# Fitting a helical minibinder to a tRNA nucleotidyltransferase

A histidine stands at one end of this site, offering a hydrogen-bonding ring beside a stretch of mostly aliphatic helical surface edged with charged residues. The target is the tRNA nucleotidyltransferase of Euzebya pacifica, possibly a single domain of it, and the binder is a 63-residue minibinder. All structures and outcomes here were computed from predicted complexes, and none was measured.

Target sequence: MHDIGKPDTGRFDGTDVTFRHHEQVGEQIVRDLLPAMGCTDPVLTDRVARTVGLSGRYKADGPGAAEVWSDSAVRRFVRDCGGLEGQGSVLDLVLDLAFADCTSRHPHKVWANESQVQSLTDRIGLLADGDARAAERADLDGQAVMDLLGIGPGPQVGRALAALLAAKRANGGPLPDPEAWLTGWWADTAAAA

Starting binder: SIKKELFKIFYTVFRILKKFFSEEELKIYMVFMIDYLKKLLKENGEDIDDDEIKYFMDKMYKN

Predicted starting complex, target first:
Amino acid sequence: MHDIGKPDTGRFDGTDVTFRHHEQVGEQIVRDLLPAMGCTDPVLTDRVARTVGLSGRYKADGPGAAEVWSDSAVRRFVRDCGGLEGQGSVLDLVLDLAFADCTSRHPHKVWANESQVQSLTDRIGLLADGDARAAERADLDGQAVMDLLGIGPGPQVGRALAALLAAKRANGGPLPDPEAWLTGWWADTAAAA
Amino acid sequence: SIKKELFKIFYTVFRILKKFFSEEELKIYMVFMIDYLKKLLKENGEDIDDDEIKYFMDKMYKN
Repeated sequence: MHDIGKPDTGRFDGTDVTFRHHEQVGEQIVRDLLPAMGCTDPVLTDRVARTVGLSGRYKADGPGAAEVWSDSAVRRFVRDCGGLEGQGSVLDLVLDLAFADCTSRHPHKVWANESQVQSLTDRIGLLADGDARAAERADLDGQAVMDLLGIGPGPQVGRALAALLAAKRANGGPLPDPEAWLTGWWADTAAAA
Repeated sequence: SIKKELFKIFYTVFRILKKFFSEEELKIYMVFMIDYLKKLLKENGEDIDDDEIKYFMDKMYKN
């Protein structure tokens, strides 16, 4: 029996239209089911529900869809999965399910699908490494320090950059106004001299 | 079909639950899952017979 390709006569109609329905229905099934069964752990319930809902997202727009995602789309996917939380996280489970799903098919299709999931996994790692390295830098660069303070190259620029980075770390993230912070720091340093 | 799509969703749910719950807990959860599947099918104008339920259960436990 042939699949039908239009709403009345074809089979294509269900796959694209029901993708977002799959995420919502799967997630809701878990959120209804686990409490009804006596599971009162909201953290576990949320983790299972989100994993189920996100499990098909990498191929939602067709085979290989995640391979053409922008960096922004990859970051959104990671964020929707709850971030880089390590083993047992939603992201870890989603990628594990995607990989396992690939291994149950014809060898040449398995090979292409494994490559797709591995490529996404590698890309997540590369973006995470780049973001971590960016977070290890002060909020202003040396030229901005020189321009703001009206000083030339020298050891004072290095000290200012180190102070900015220390302040960023104490803040737990980017400073709200790094220029104002630096100006205040500079004034305090000059007063102490 | 709606029935095929719901089977896929419930299969995925059970695979994940197997990572978190014991075999004894999963037996209890299967009862609730079958009841909920029947409810969803009925809401979508479909029904499920005992042979289909048995096939679904066998498939879920096999994997």

The starting design met the target through its first two helices. Each round mutated the baseline, meaning the best design so far, and mutations always refer to the binder.

## Round 1: E5Q and I9Q

On helix 1, E5 hydrogen-bonded to the target's H22, while I9 lay against H22 and V25. In the model, binding after E5Q and I9Q moved neither up nor down, and the baseline stayed.

Q5 kept the hydrogen bond, suggesting that it needs no negative charge. Q9 retained both contacts and added hydrogen bonds to the target backbone at H22 and G26, perhaps only repaying the cost of burying an amide.

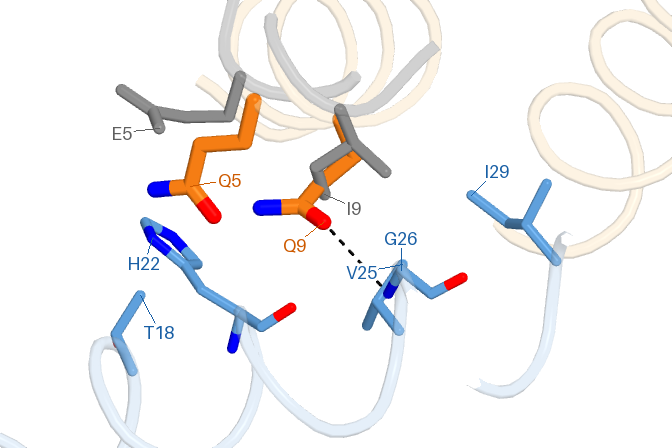
I9Q and E5Q near target H22, V25 and G26, with old side chains gray, new ones orange and target residues blue. Dashes in these pictures mark polar contacts in a single prediction; some don't hold up in repeat predictions, and the text doesn't count them.

## Round 2: K8N

K8, on helix 1, had no lasting contact with the target. Against the baseline, the K8N variant ranked equally for predicted binding and was not kept.

N8 made no steady contact either, which probably explains the indifference, although binder M33 lost touch with target L33.

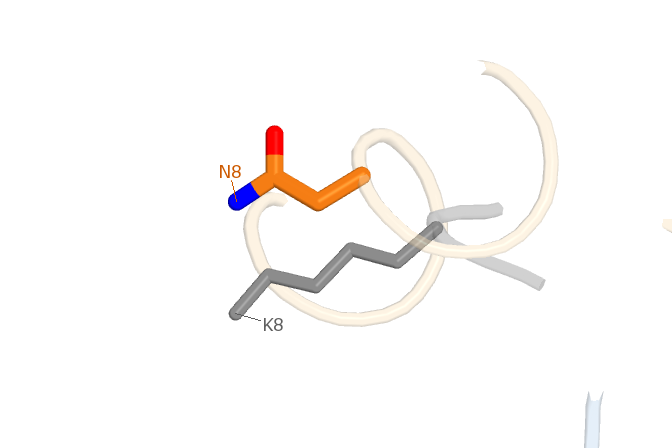
K8N, with no target residue close enough to draw.

## Round 3: I9A, I16K and Y29R

I9 touched target H22 and V25, I16 sat among V48, T51, V52 and L97, and Y29, on helix 2, rested on M37. Computed binding with I9A, I16K and Y29R was essentially unaltered, so the baseline stood.

The binder shifted, and A9 only grazed target V25 and I29. K16 lay along V52 and L97 and hydrogen-bonded to S55, while R29 stayed on M37 and bonded to its backbone. Long, basic side chains can bury their stems while their tips find polar partners, which may have offset the lost packing.

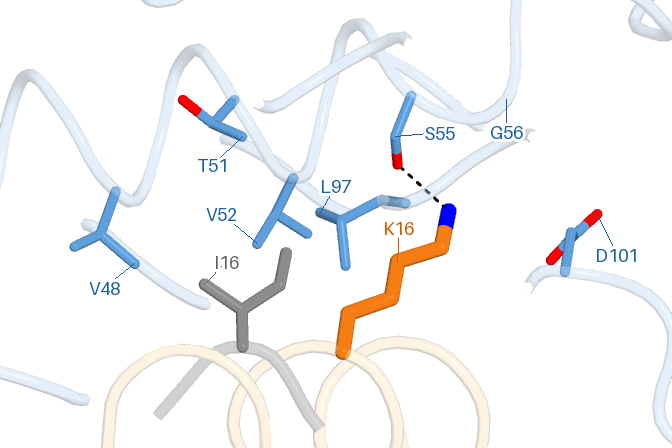
I16K among target V48, T51, V52, S55 and L97.

## Round 4: R15E

R15, on helix 1, just brushed target L97 and A100. Modelled binding after R15E held level, and the mutation was dropped.

E15 only skimmed L97. The side chain was presumably too exposed in this design for charge reversal to matter.

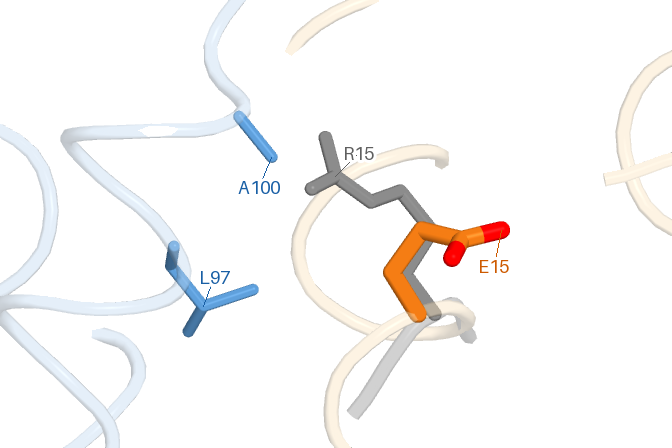
R15E beside target L97 and A100.

## Round 5: M33F

M33, on helix 2, leaned on the target's L33. The M33F variant ranked above the baseline for predicted binding and replaced it.

F33 had the same partner, while binder V13 traded target V30 for G26. The contacts say little about the gain, but a broad, rigid ring plausibly covers the leucine better than a flexible methionine does.

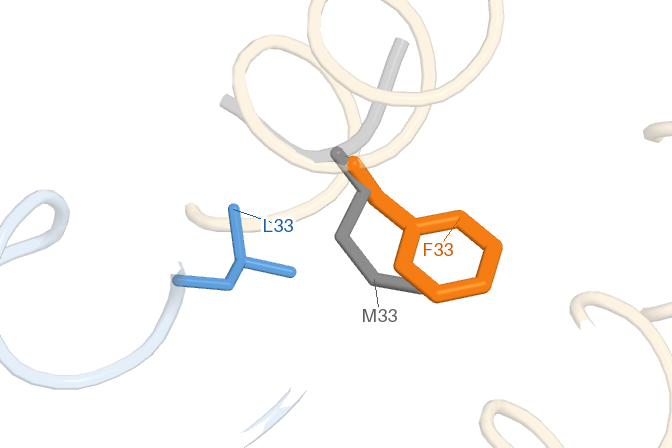
M33F against target L33.

## Round 6: T12K, I16V and K59R

T12 scarcely reached target S55, I16 contacted T51, V52 and L97, and the binder's K59, on helix 3, had no steady partner. The calculation gave tighter binding for T12K, I16V and K59R together, and all three entered the baseline.

K12 formed a salt bridge with target E23. V16 held the same neighbors with one carbon fewer, and R59 remained out of contact. The salt bridge is the obvious explanation, but no variant isolated it.

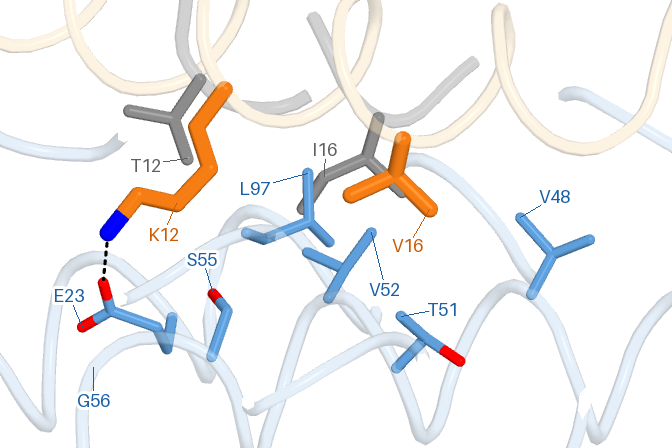
I16V and T12K with target E23, T51, V52, S55 and L97.

## Round 7: K12M, V16L and K19E

K12 paired with target E23, V16 touched T51, V52 and L97, and K19, late in helix 1, crossed L93 to form a salt bridge with D96. Predicted binding after K12M, V16L and K19E fell sharply, and the variant was discarded.

Both salt bridges vanished. M12 settled on L97, L16 met V48, T51, L93 and L97, and E19 found no stable partner. The binder moved, losing the hold of E5 and I9 on target H22 and bringing K8 near the target's like-charged K59. Removing two lysines and adding a carboxylate beside an acidic rim probably hurt, though the leucine may have contributed.

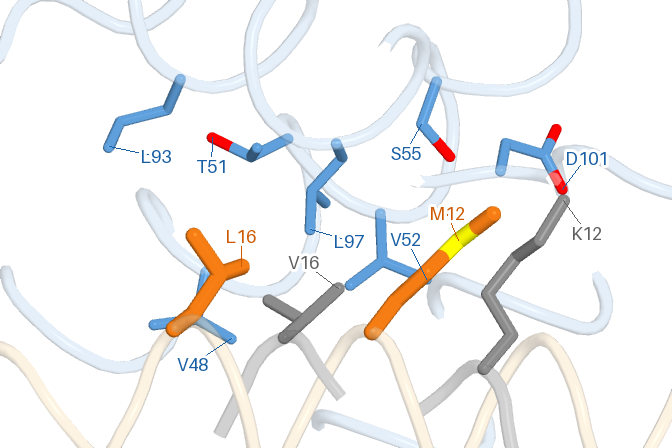
V16L and K12M near target V48, T51, L93, L97 and D101.

## Round 8: R15Y

In the current baseline, R15 lay against target L97 and formed a salt bridge with D101. The R15Y variant ranked alongside the baseline for modelled binding and was set aside.

Y15 spread over D96, L97 and A100 and hydrogen-bonded to D96, while binder K12 gained S55 and L97. These gains seem to have roughly balanced the lost salt bridge and some lost packing elsewhere.

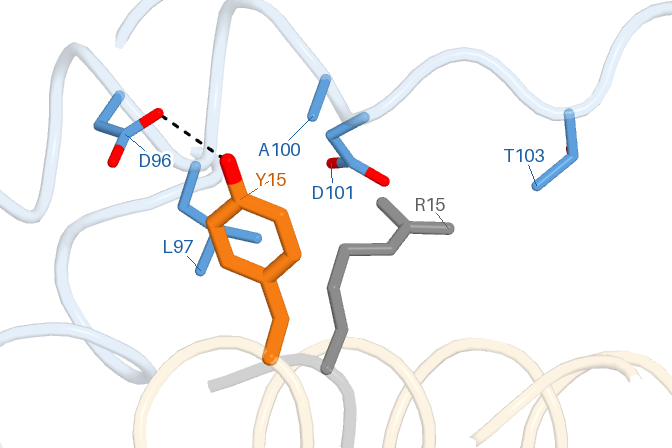
R15Y beside target D96, L97, A100 and D101.

## Round 9: M30I

M30, on helix 2, made no persistent target contact. Computed binding for M30I was about the same, leaving the baseline in place.

I30 also stayed clear of the target, so the interface apparently had little means of sensing the change.

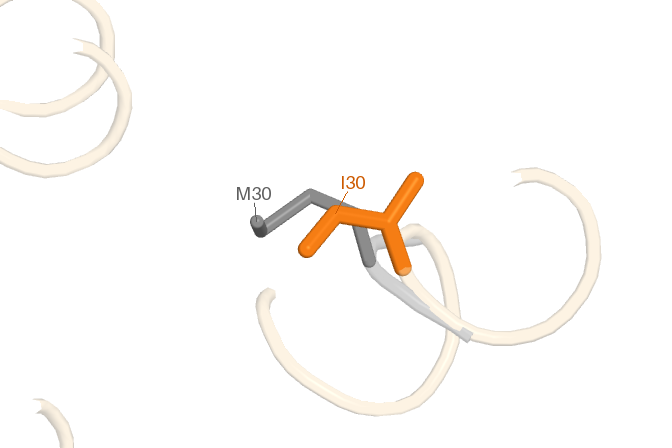
M30I, with no target residue near enough to be shown.

## Round 10: L17H, Y29W and L40F

L17, on helix 1, lightly touched target L34 and V48. On helix 2, Y29 rested on M37 and L40 on target I29. In the model, L17H, L40F and Y29W together sent binding far downward, and none was retained.

H17 pressed against target V30 and V48, W29 covered L33 and M37, and F40 lost its hold on the target. A polar imidazole among aliphatic side chains is a likely liability, but the lost contact at position 40 or the bulk of tryptophan could share the blame.

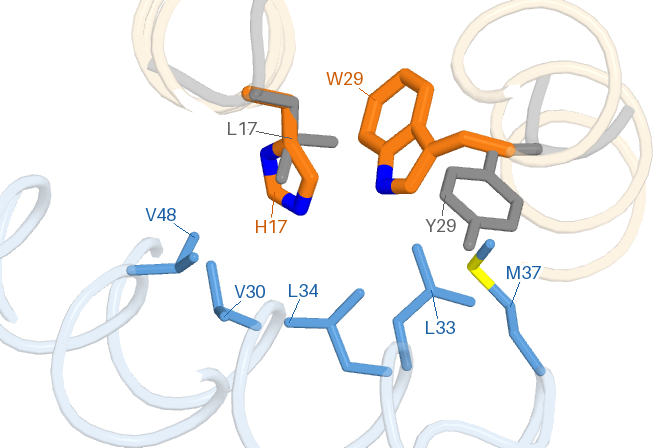
Y29W and L17H among target V30, L33, L34, M37 and V48.

## Round 11: V13I

V13, midway along helix 1, sat over target G26. The V13I variant ranked level with the baseline for predicted binding and was not adopted.

I13 reached target I29, V30 and V52 as well as G26. The hollow evidently had room for another carbon, though filling it brought no clear benefit here.

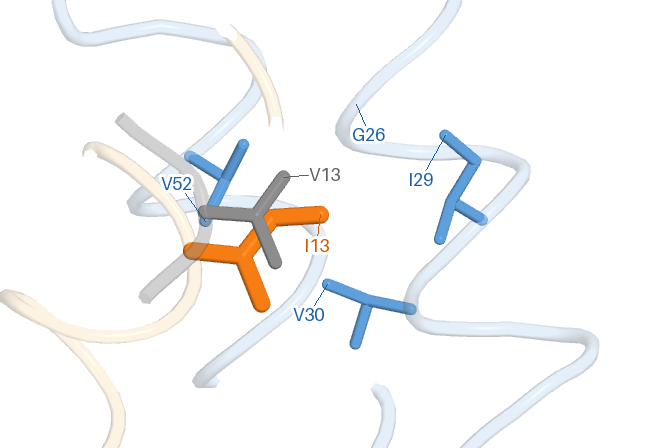
V13I with target G26, I29, V30 and V52.

## Round 12: E5M, I9M and F33A

E5 hydrogen-bonded to target H22, I9 contacted H22 and V25, and F33 covered L33. Weaker binding was computed for E5M, I9M and F33A, so the baseline was unchanged.

M5 touched H22 without a hydrogen bond, M9 extended to target G26 and I29, and A33 hardly reached L33. Removing the ring is a reasonable suspect given round 5, but its effect cannot be separated from that of the missing hydrogen bond.

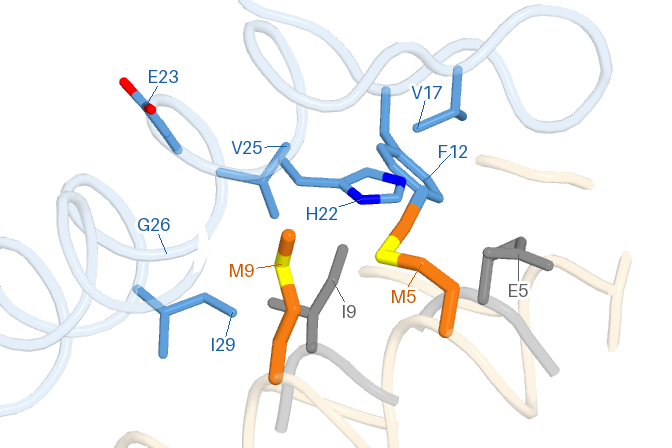
I9M and E5M near target H22, V25, G26 and I29.

## Round 13: F32Y

F32, on helix 2, lay against target M37. Modelled binding after F32Y neither rose nor fell, and phenylalanine stayed.

Y32 kept that contact, and its hydroxyl found no target partner. The ring probably does the work in either residue.

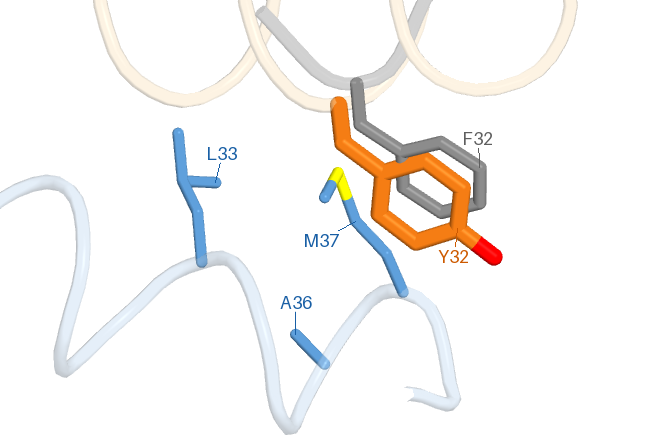
F32Y beside target L33, A36 and M37.

## Round 14: F10H, R15Y and Y36H

F10, on helix 1, touched target I29, and R15 engaged L97 and D101. Y36, on helix 2, covered I29, D32 and L33 and hydrogen-bonded to D32. The variant with F10H, R15Y and Y36H ranked below the baseline for predicted binding and was dropped.

H10 still met I29, and Y15 touched L97 and bonded to D96. H36 kept I29 and L33 but lost D32 entirely. Since R15Y alone was neutral, the histidines are the likelier cause, being smaller and more polar covers for a hydrophobic ridge.

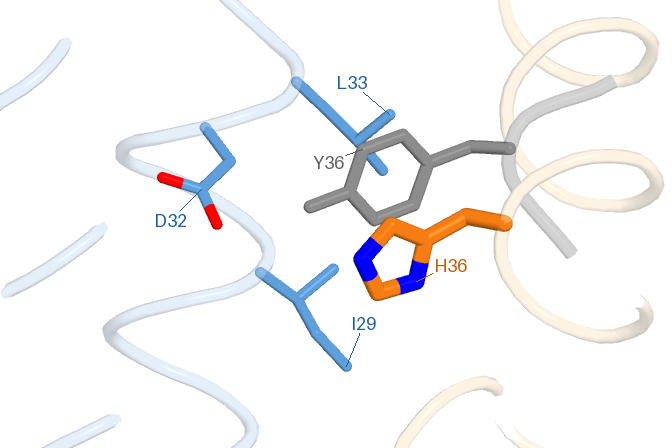
Y36H next to target I29, D32 and L33.

## Round 15: V13I and R15Y

V13 sat over target G26, and R15 touched L97 and paired with D101. The calculation gave tighter binding for V13I with R15Y, and the pair became the baseline.

I13 nestled against target I29, V30 and V52, while Y15 covered D96, L97 and A100 and hydrogen-bonded to D96. Binder K8 gained T103, and K12 gained S55 and L97. Neither mutation had helped noticeably alone, so small benefits may have added up, or the two together may have seated helix 1 better.

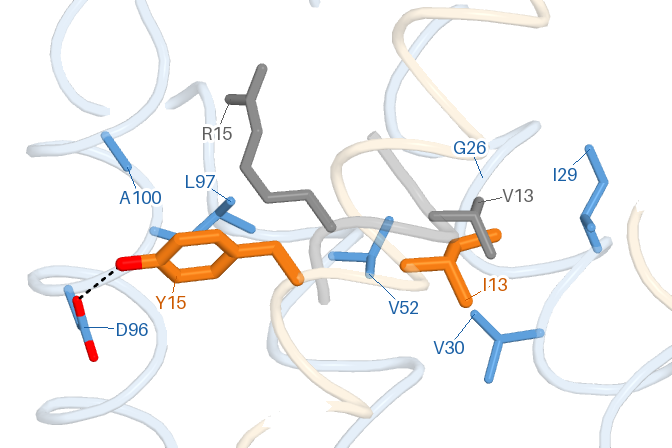
R15Y and V13I with target I29, V30, V52, D96, L97 and A100.

## The final design

The best design carried T12K, V13I, R15Y, I16V, M33F and K59R. It ranked far above the start for predicted binding, with a confidently modelled interface.

Final binder: SIKKELFKIFYKIFYVLKKFFSEEELKIYMVFFIDYLKKLLKENGEDIDDDEIKYFMDRMYKN

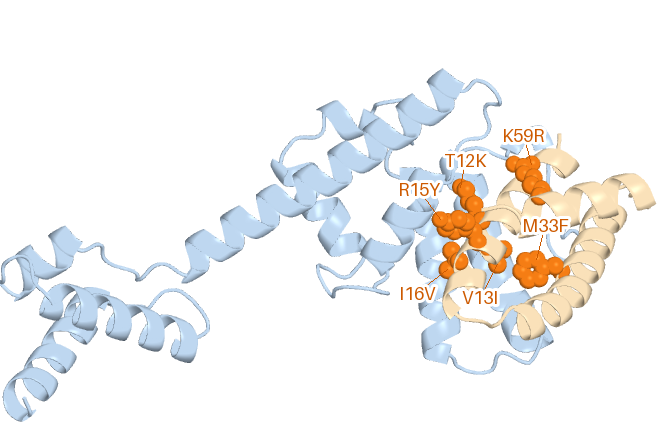
The final complex, with the target pale blue, the binder pale orange and side chains that differ from the start as orange spheres.

## What this target wants

The predictions favor a hydrophobic center on helix 1. Binder I13, V16, L17 and F20 covered the surface running from target I29 and V30 through V48 and V52 to L93. Large rings suited helix 2, with F33 over target L33, Y36 over I29 and D32, and Y29 and F32 around M37. Binder F10 and L40 also covered target I29.

At the rim, the models favor partners for the target's acids. In the final design, binder K12 paired with D101 and hydrogen-bonded to S55, K19 paired with D96, and Y15 bonded to D96, helping only in combination with I13. Either glutamate or glutamine at position 5 could hydrogen-bond to target H22.

The changes to avoid appeared only in combinations, so each is a suspect rather than a proven cause. The predictions argue against giving up the lysines at 12 and 19, especially for an acid near target D96, and against histidine at 10, 17 or 36. They also caution against alanine at 33, phenylalanine at 40 and losing the hydrogen bond at 5.